# Tuning a helical minibinder against an ADF-H domain

The starting design is a 71-residue minibinder that lays two helices against its target, an ADF-H domain-containing protein. The target sequence may represent just one domain of that protein.

Target: MASGVAVDDVCGKEFTVLVRSTPRKYRAIIFKLSDDLSSVCVEKTLPSSNITKCTAQEDWKKFVSELPQNDCRFAVYDFEYQTSEGVSKNRIIFVLWSPESAKIKSKMLYSSSREALVQKLNGVQKEIQATDQDEIEFHNVYQQVVASATHK

Starting design: SLLRYIANKLFDKLILSIAPEFQKILAKLVEIFGLSREETFEIQNSFFSYIEKEIEKAKKIVDKKVDEIEQ

Predicted complex (target, then binder):
Amino acid sequence: MASGVAVDDVCGKEFTVLVRSTPRKYRAIIFKLSDDLSSVCVEKTLPSSNITKCTAQEDWKKFVSELPQNDCRFAVYDFEYQTSEGVSKNRIIFVLWSPESAKIKSKMLYSSSREALVQKLNGVQKEIQATDQDEIEFHNVYQQVVASATHK
Amino acid sequence: SLLRYIANKLFDKLILSIAPEFQKILAKLVEIFGLSREETFEIQNSFFSYIEKEIEKAKKIVDKKVDEIEQ
Repeated sequence: MASGVAVDDVCGKEFTVLVRSTPRKYRAIIFKLSDDLSSVCVEKTLPSSNITKCTAQEDWKKFVSELPQNDCRFAVYDFEYQTSEGVSKNRIIFVLWSPESAKIKSKMLYSSSREALVQKLNGVQKEIQATDQDEIEFHNVYQQVVASATHK
Repeated sequence: SLLRYIANKLFDKLILSIAPEFQKILAKLVEIFGLSREETFEIQNSFFSYIEKEIEKAKKIVDKKVDEIEQ
């Protein structure tokens, strides 16, 4: 992997905390490009539902509310879903948030840096991209997660 | 307006397709010629700044057309 944008070591370290914590400490990690655009770093983490006491949909709405309307972000999210048999499961998803009103250069830098970041995040199970509120809406993402699970 | 929404969606598709394709080529240049990370960033930054300017110009032309149609 060869990118002009580096990946800060904290990104992988915080992802390991998300994946290994029992019970889960983080619901999500949000990453951003540094101010000089030279690296991907951790912006913030969001607490797990065992801390928030929120439903899956409520936690997702909180996550979406943290995404800026005029700039891009990467995120990983511990996504809850149910199988056709009603069994609750989780899937670690990677999100590229690339809203239409973000600067074109930002959209390009995030899109071109995506692979570099994902390579540092061992355990991502599904990658999604969203450009507006409809695409990031809970039920649309839920359908994508369920669809990928049934192909296995 | 609906036409402006459609135009913006089409430009976003273009933007999101160009960046990964350029990255694939850039990665090969790094491998073949042994570019440093600083050299790689310079090429990437220069290209994306150039493409941003060209897409902004194209968007202005389309915006004028949308304005003409919606009058």

Both binder helices meet a target helix that presents Ile104, Lys105, Lys107, Met108, Leu109 and Ser112. The binder's first helix rests Ile15 and Ala19 on it, while the second contributes Gln44, Phe48, Ile51, Glu52 and Ile55. To one side, binder Lys9 forms salt bridges with target Glu100 and Asp132. To the other, binder Arg37, Thr40 and Phe41 lie against the target's N-terminal segment.

All structures and outcomes here are computed rather than measured, with each effect drawn from a comparison of predicted interfaces. Every trial starts from the working design, meaning the best so far, and is judged against it.

## Trial 1: N45D/K59R

N45D/K59R leaves predicted binding about the same and is not kept. On the binder's second helix, Asp45 turns the hydrogen bond from Asn45 to target Lys105 into a salt bridge, while Arg59 gives up a marginal contact with target Ile104. Binder Gln44 also loses its hydrogen bond to target Ser112. A new charge pair need not bring a net gain, perhaps because both partners must shed water to meet.

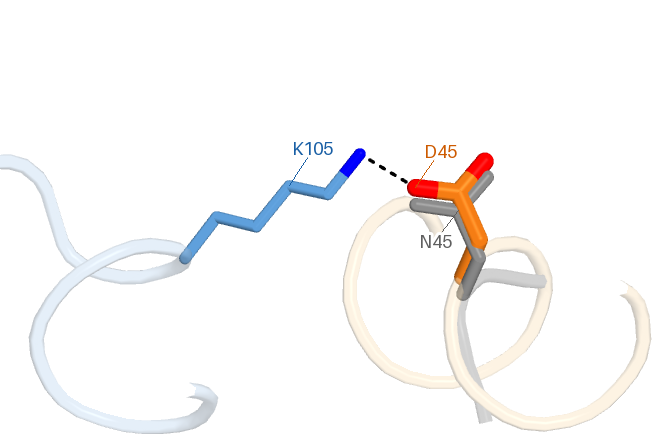
N45D beside target Lys105, with the old side chain in gray, the new one in orange and the target in blue. Each close-up shows one of several predicted models, with close polar atoms joined by dashes; the description keeps to bonds found in a majority of the models.

## Trial 2: T40V/N45S/F48R

The calculation strongly disfavors T40V/N45S/F48R. The binder can no longer be placed reliably, so its new contacts are unknown. Previously, its Thr40 met target Ser3 and Gly4, Asn45 bonded to target Lys105, and Phe48 covered target Met108, Leu109 and Ser112. Putting a charged arginine on that largely hydrophobic patch is a plausible cause, though the substitutions cannot be separated.

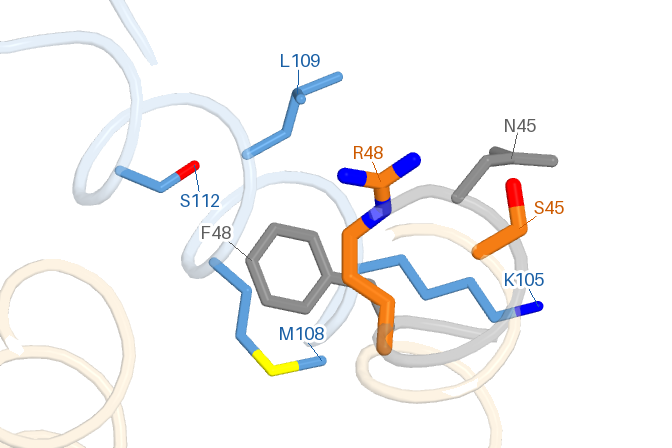
F48R and N45S with target Lys105, Met108, Leu109 and Ser112.

## Trial 3: P20V

P20V is predicted to stabilize the complex and enters the working design. Proline and valine both only graze target Ser111, so the local contacts do not explain the gain. Removing a proline may let the first helix form more regularly. Farther away, binder Phe41 reaches target Val5, and binder Gln44 switches its hydrogen bond from target Ser112 to the backbone of target Gly4.

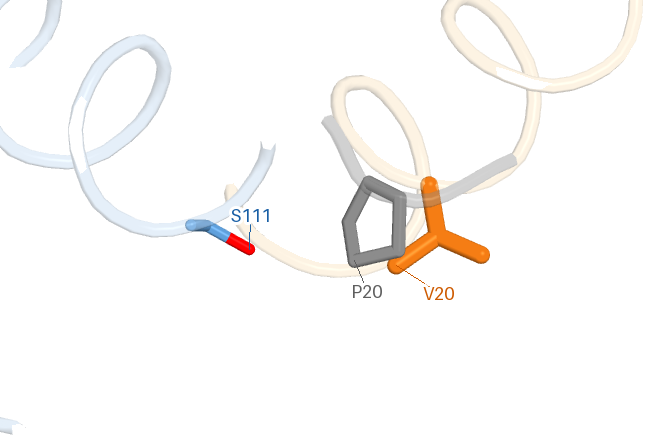
P20V next to target Ser111.

## Trial 4: D12Q/Q71N

With D12Q/Q71N, the prediction is essentially unchanged, and so the working design stays as it is. Binder Asp12 has a salt bridge to target Lys107. Gln12 instead hydrogen-bonds to that lysine and to the backbone of target Ser98, and leans on target Thr131, apparently an even trade. Position 71, at the binder's tail, has no lasting target contact in either form.

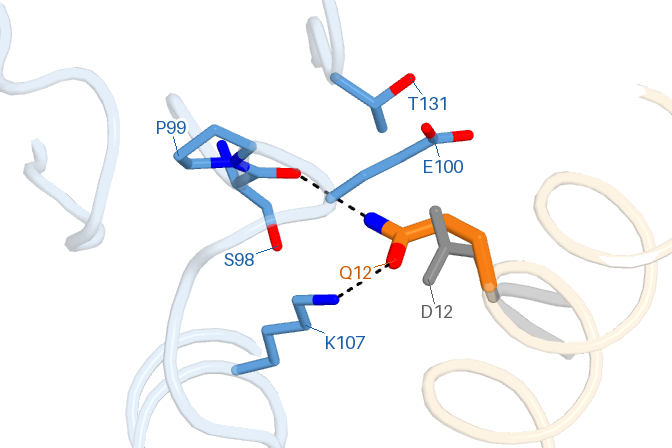
D12Q among target Ser98, Pro99, Glu100, Lys107 and Thr131.

## Trial 5: N8Q/F48L/E52Q

N8Q/F48L/E52Q is predicted to diminish binding sharply. Binder Gln8 loses the hydrogen bond that Asn8 makes to target Glu100. The smaller Leu48 still covers target Met108 and Leu109 but falls short of Ser112. Binder Gln52, now uncharged, keeps a hydrogen bond to the backbone of target Lys105 and loses the one to Ile104. Any of these losses could contribute.

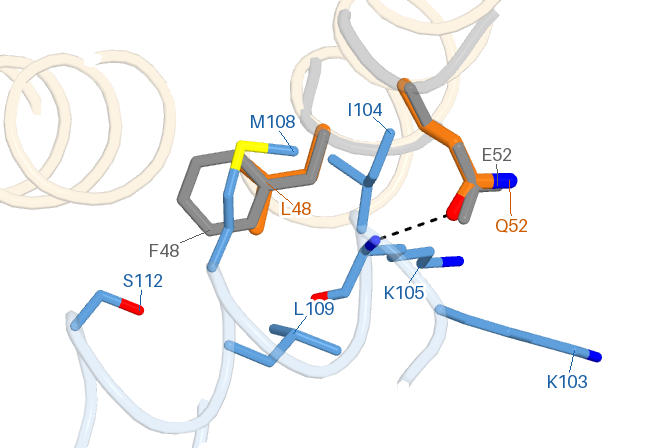
E52Q and F48L facing target Ile104, Lys105, Met108, Leu109 and Ser112.

## Trial 6: D12N/F48Y/I51S

D12N/F48Y/I51S is disfavored by the calculation. Binder Tyr48 preserves the ring's packing and adds a hydrogen bond to target Ser112, while Asn12 exchanges the salt bridge with target Lys107 for a hydrogen bond. Binder Ser51 still touches target Met108, but a small polar group probably shelters methionine less well than isoleucine does. Which substitution is responsible remains open.

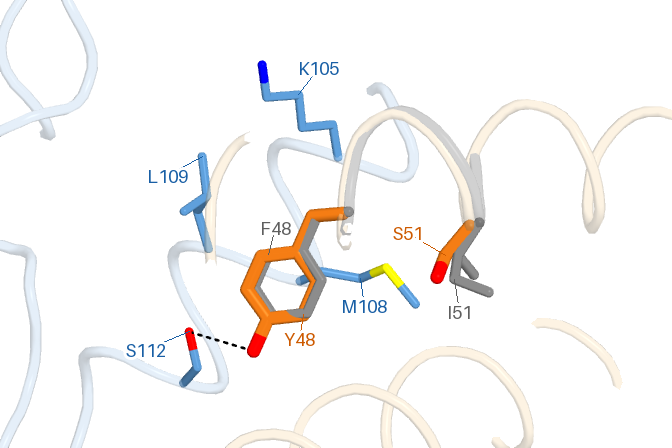
F48Y and I51S near target Lys105, Met108, Leu109 and Ser112.

## Trial 7: I15M

The calculation is indifferent to I15M, so isoleucine stays. From the binder's first helix, either side chain lies against target Ile104, Lys107 and Met108, suggesting that this site accepts more than one hydrophobic shape. Elsewhere, binder Gln44 gains contacts with target Leu109 and Ser112, while binder Lys9 loses its salt bridge to target Asp132.

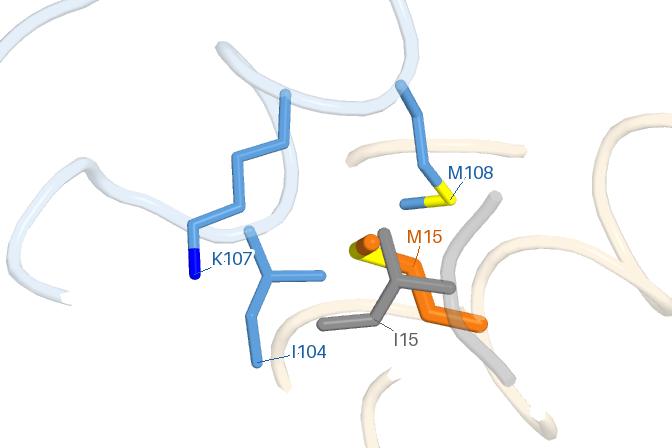
I15M against target Ile104, Lys107 and Met108.

## Trial 8: E52I

On its own, E52I is predicted to destabilize the complex severely. Binder Glu52 both rests against target Ile104 and Lys105 and hydrogen-bonds to their backbone. Isoleucine retains only the packing, and several distant contacts with the target's N-terminal segment also disappear. The target helix begins here, where backbone NH groups lack their usual partners, so the glutamate probably caps it in a way no hydrocarbon can.

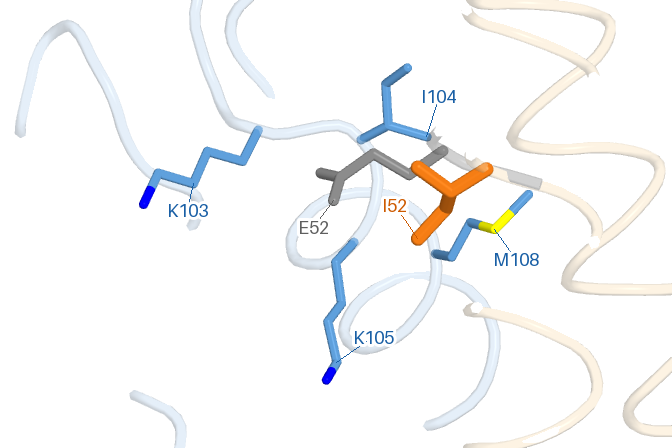
E52I with target Lys103, Ile104, Lys105 and Met108.

## Trial 9: L26F/S49K

Predicted binding diminishes with L26F/S49K. Binder Ser49 hydrogen-bonds to target Lys105, whereas Lys49 finds no stable partner, and Phe26 loses leucine's faint contact with target Ala2. Repulsion between the lysines is a reasonable explanation, although the bulkier ring in the first helix could also matter.

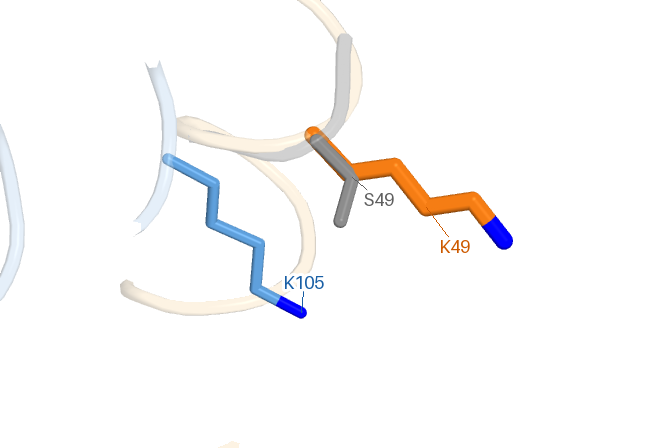
S49K near target Lys105.

## Trial 10: E56F

E56F is predicted to destabilize the complex. This second-helix position lies at the rim, where both glutamate and phenylalanine merely brush target Ile104. Binder Ile15 also loses touch with target Lys107. The contacts offer little explanation, but the ring seems to find no surface to bury itself against.

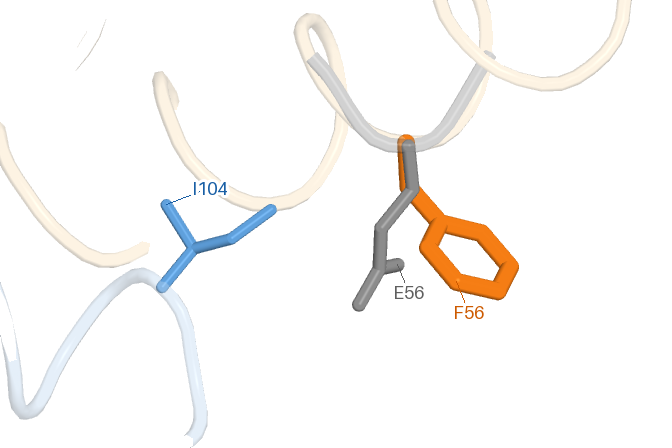
E56F beside target Ile104.

## Trial 11: N8E/E52K

N8E/E52K is heavily disfavored by the calculation. Binder Glu8 loses contact with target Glu100, and Lys52 touches target Ile104 but makes none of glutamate's backbone hydrogen bonds. Binder Phe41 also comes away from target Val5, Leu37 and Ser38. Each substitution brings like charges near one another, and a lysine should be poorly suited to the partially positive start of the target helix.

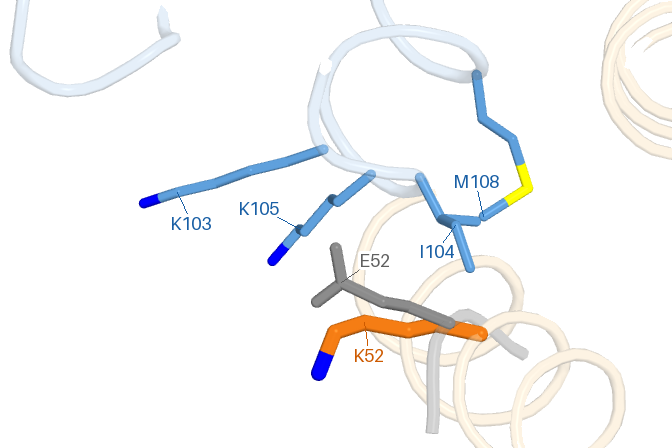
E52K with target Lys103, Ile104, Lys105 and Met108.

## Trial 12: Y5S/L26H

Y5S/L26H is predicted to diminish binding. Both first-helix sites are peripheral: Ser5 loses tyrosine's glancing contact with target Asp132, and His26 skims target Gly4 where leucine skims Ala2. Binder Arg37, Thr40 and Phe41 all lose their packing against target Gly4, although binder Gln44 takes some up. The pair may disturb how the target's N-terminal segment settles.

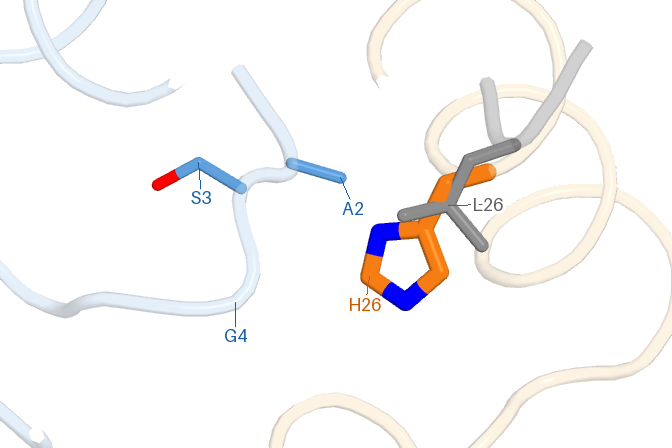
L26H alongside target Ala2, Ser3 and Gly4.

## Trial 13: K13T/A19G

The calculation favors K13T/A19G, and both substitutions join the working design. Binder position 13 has no consistent target contact before or after. Ala19 sits on target Met108, while Gly19 only grazes Met108, Ser111 and Ser112.

Nearby, the backbone of binder Leu16 gains a hydrogen bond to target Ser111, and binder Ile18 replaces Ile15 against target Met108. Glycine usually costs helix stability, but here it may allow a closer approach. An indirect contribution from Thr13 cannot be excluded.

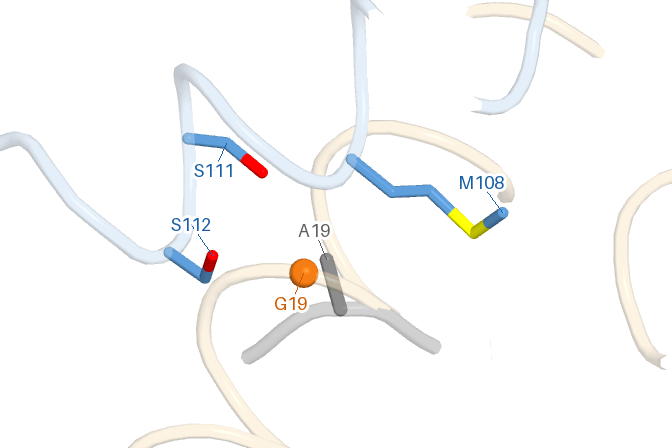
A19G opposite target Met108, Ser111 and Ser112.

## Trial 14: A27K

A27K makes no appreciable difference to predicted binding and is set aside. The longer side chain reaches from the first helix to rest on target Ala2, which alanine hardly touches. Meanwhile, binder Gln23 loses its contact with target Met1 and its hydrogen bond to the Ala2 backbone, so one hold on this loop seems to replace another.

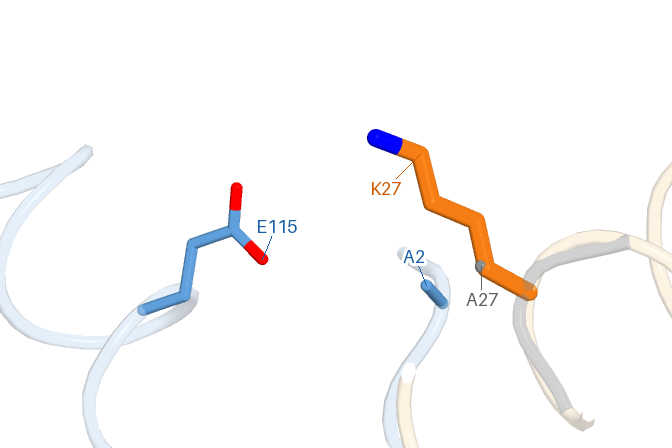
A27K with target Ala2 and Glu115.

## Trial 15: Q23V/R37N

The complex is predicted to be about as stable with Q23V/R37N, which is not carried forward. Binder Val23 lies against target Ser3 and Ser112 without glutamine's hydrogen bond to the Ala2 backbone. Binder Asn37 gives up all of arginine's contacts, from target Ser3 through Ala6. These may be worth little on a flexible terminus, or a regained bond from binder Gln44 to target Gly4 may compensate.

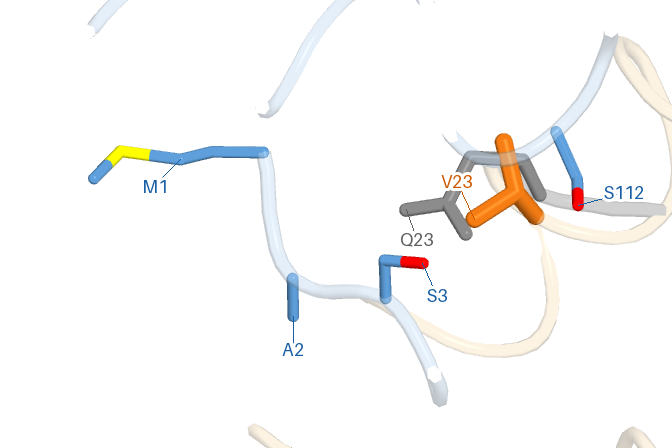
Q23V near target Met1, Ala2, Ser3 and Ser112.

## Trial 16: Q23N

Q23N is neither favored nor disfavored by the calculation, and glutamine remains. The shorter asparagine still touches target Ser112 but no longer reaches Met1 or the Ala2 backbone. As a lone substitution, it gives cleaner evidence that this position's links to the target's terminus are dispensable.

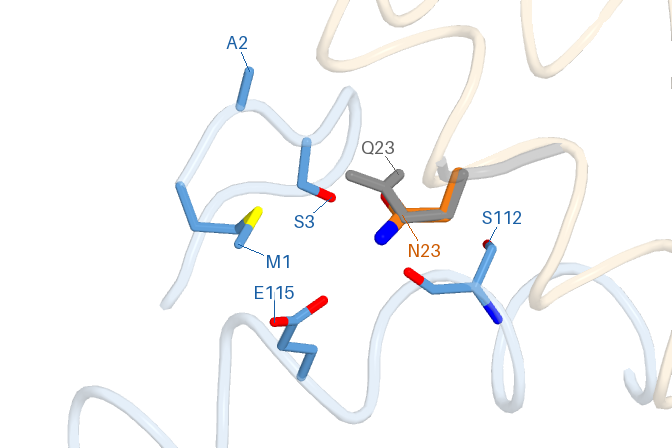
Q23N with target Met1, Ala2, Ser3, Ser112 and Glu115.

## Trial 17: K60A

Predicted binding holds steady with K60A, and the substitution is not adopted. Neither lysine nor alanine engages the target from this part of the binder's second helix. Both suit a helix well, which may be why the exchange matters so little.

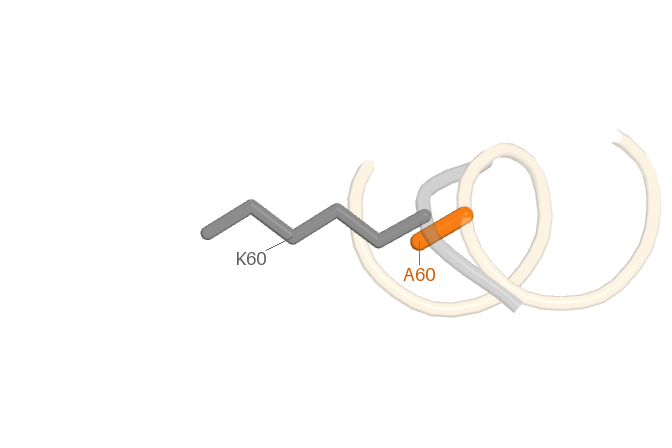
K60A, with no target residue close enough to be drawn.

## Trial 18: G19N/F48N/E52I

G19N/F48N/E52I is predicted to destabilize the complex greatly. Binder Asn19 presses against the target helix and hydrogen-bonds to its Ser111, but the bond from the binder's Leu16 backbone to that serine disappears. Binder Asn48 bonds to target Ser112 while losing Met108, and Ile52 cannot bond to the backbone of target Lys105. E52I alone was strongly disfavored in trial 8, so the cost of the other substitutions is uncertain.

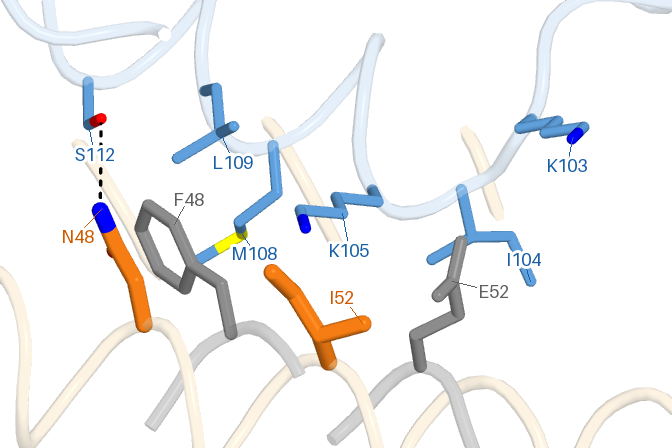
E52I and F48N facing target Ile104, Lys105, Met108, Leu109 and Ser112.

## Trial 19: D12Q/N45M/S49D

D12Q/N45M/S49D is predicted to boost binding and becomes part of the working design. Binder Gln12 removes a negative charge near target Glu100 and trades the Lys107 salt bridge for hydrogen bonds to target Ser98 and Lys107. Binder Met45 gives up asparagine's bond to target Lys105 and settles on hydrophobic Leu109, while Asp49 forms a salt bridge to that lysine in place of serine's hydrogen bond.

D12Q brought no gain in trial 4, which hints that the second-helix substitutions matter. That comparison used an earlier working design, however, so the credit belongs to the set.

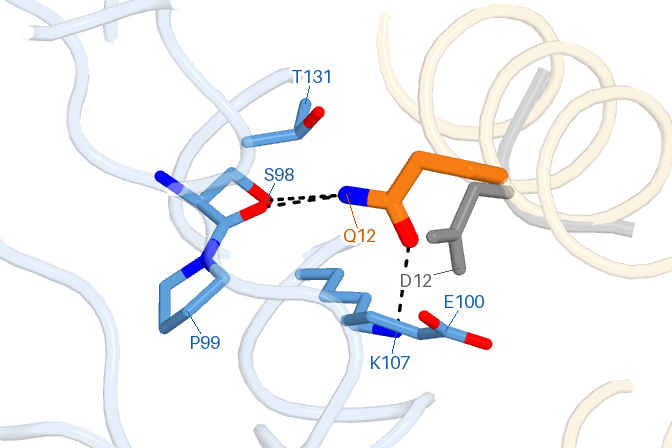
D12Q surrounded by target Ser98, Pro99, Glu100, Lys107 and Thr131.

## The resulting design: D12Q/K13T/A19G/P20V/N45M/S49D

The best design overall combines the substitutions from trials 3, 13 and 19. The calculation strongly favors it over the starting design, and its interface is predicted with confidence.

Final design: SLLRYIANKLFQTLILSIGVEFQKILAKLVEIFGLSREETFEIQMSFFDYIEKEIEKAKKIVDKKVDEIEQ

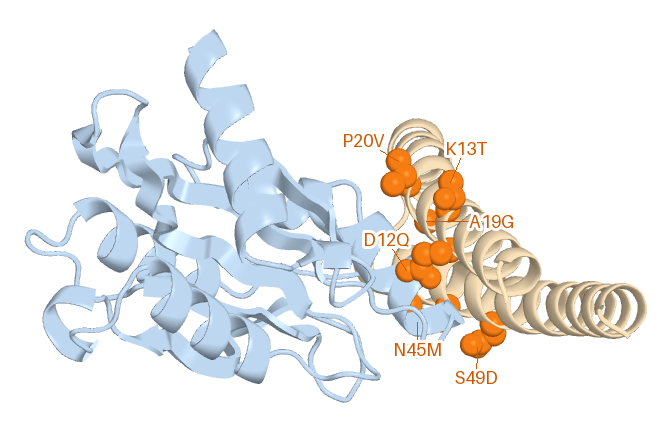
The whole final complex, with the target in pale blue, the binder in pale orange and the side chains that differ from the start as orange spheres.

## What this target wants from a binder

The predictions favor a binder centered on the target helix from Ile104 to Ser112. The clearest preference is for glutamate at binder position 52, where it can hydrogen-bond to the backbone at the start of that helix. Every variant lacking it is strongly disfavored, though only isoleucine is tested alone.

Beside it, the predictions favor hydrophobic cover for target Ile104, Met108 and Leu109, supplied by binder Ile15, Ile18, Met45, Phe48, Ile51 and Ile55. Position 15 also accepts methionine. Every replacement of Phe48 is disfavored, always in company with other substitutions. On the first helix, valine is preferred to proline at 20, and glycine at 19 is favored together with Thr13.

Around this core, the favored combination offers an aspartate at binder position 49 to target Lys105, and a neutral glutamine at 12 to target Ser98 and Lys107. The links from binder positions 23 and 37 to the target's N-terminus appear more forgiving.

The predictions argue against removing the carboxylate at binder position 52 or placing phenylalanine on the rim at 56. More tentatively, they discourage charged or small polar side chains at 48 and 51, and like charges facing target Lys105 or Glu100.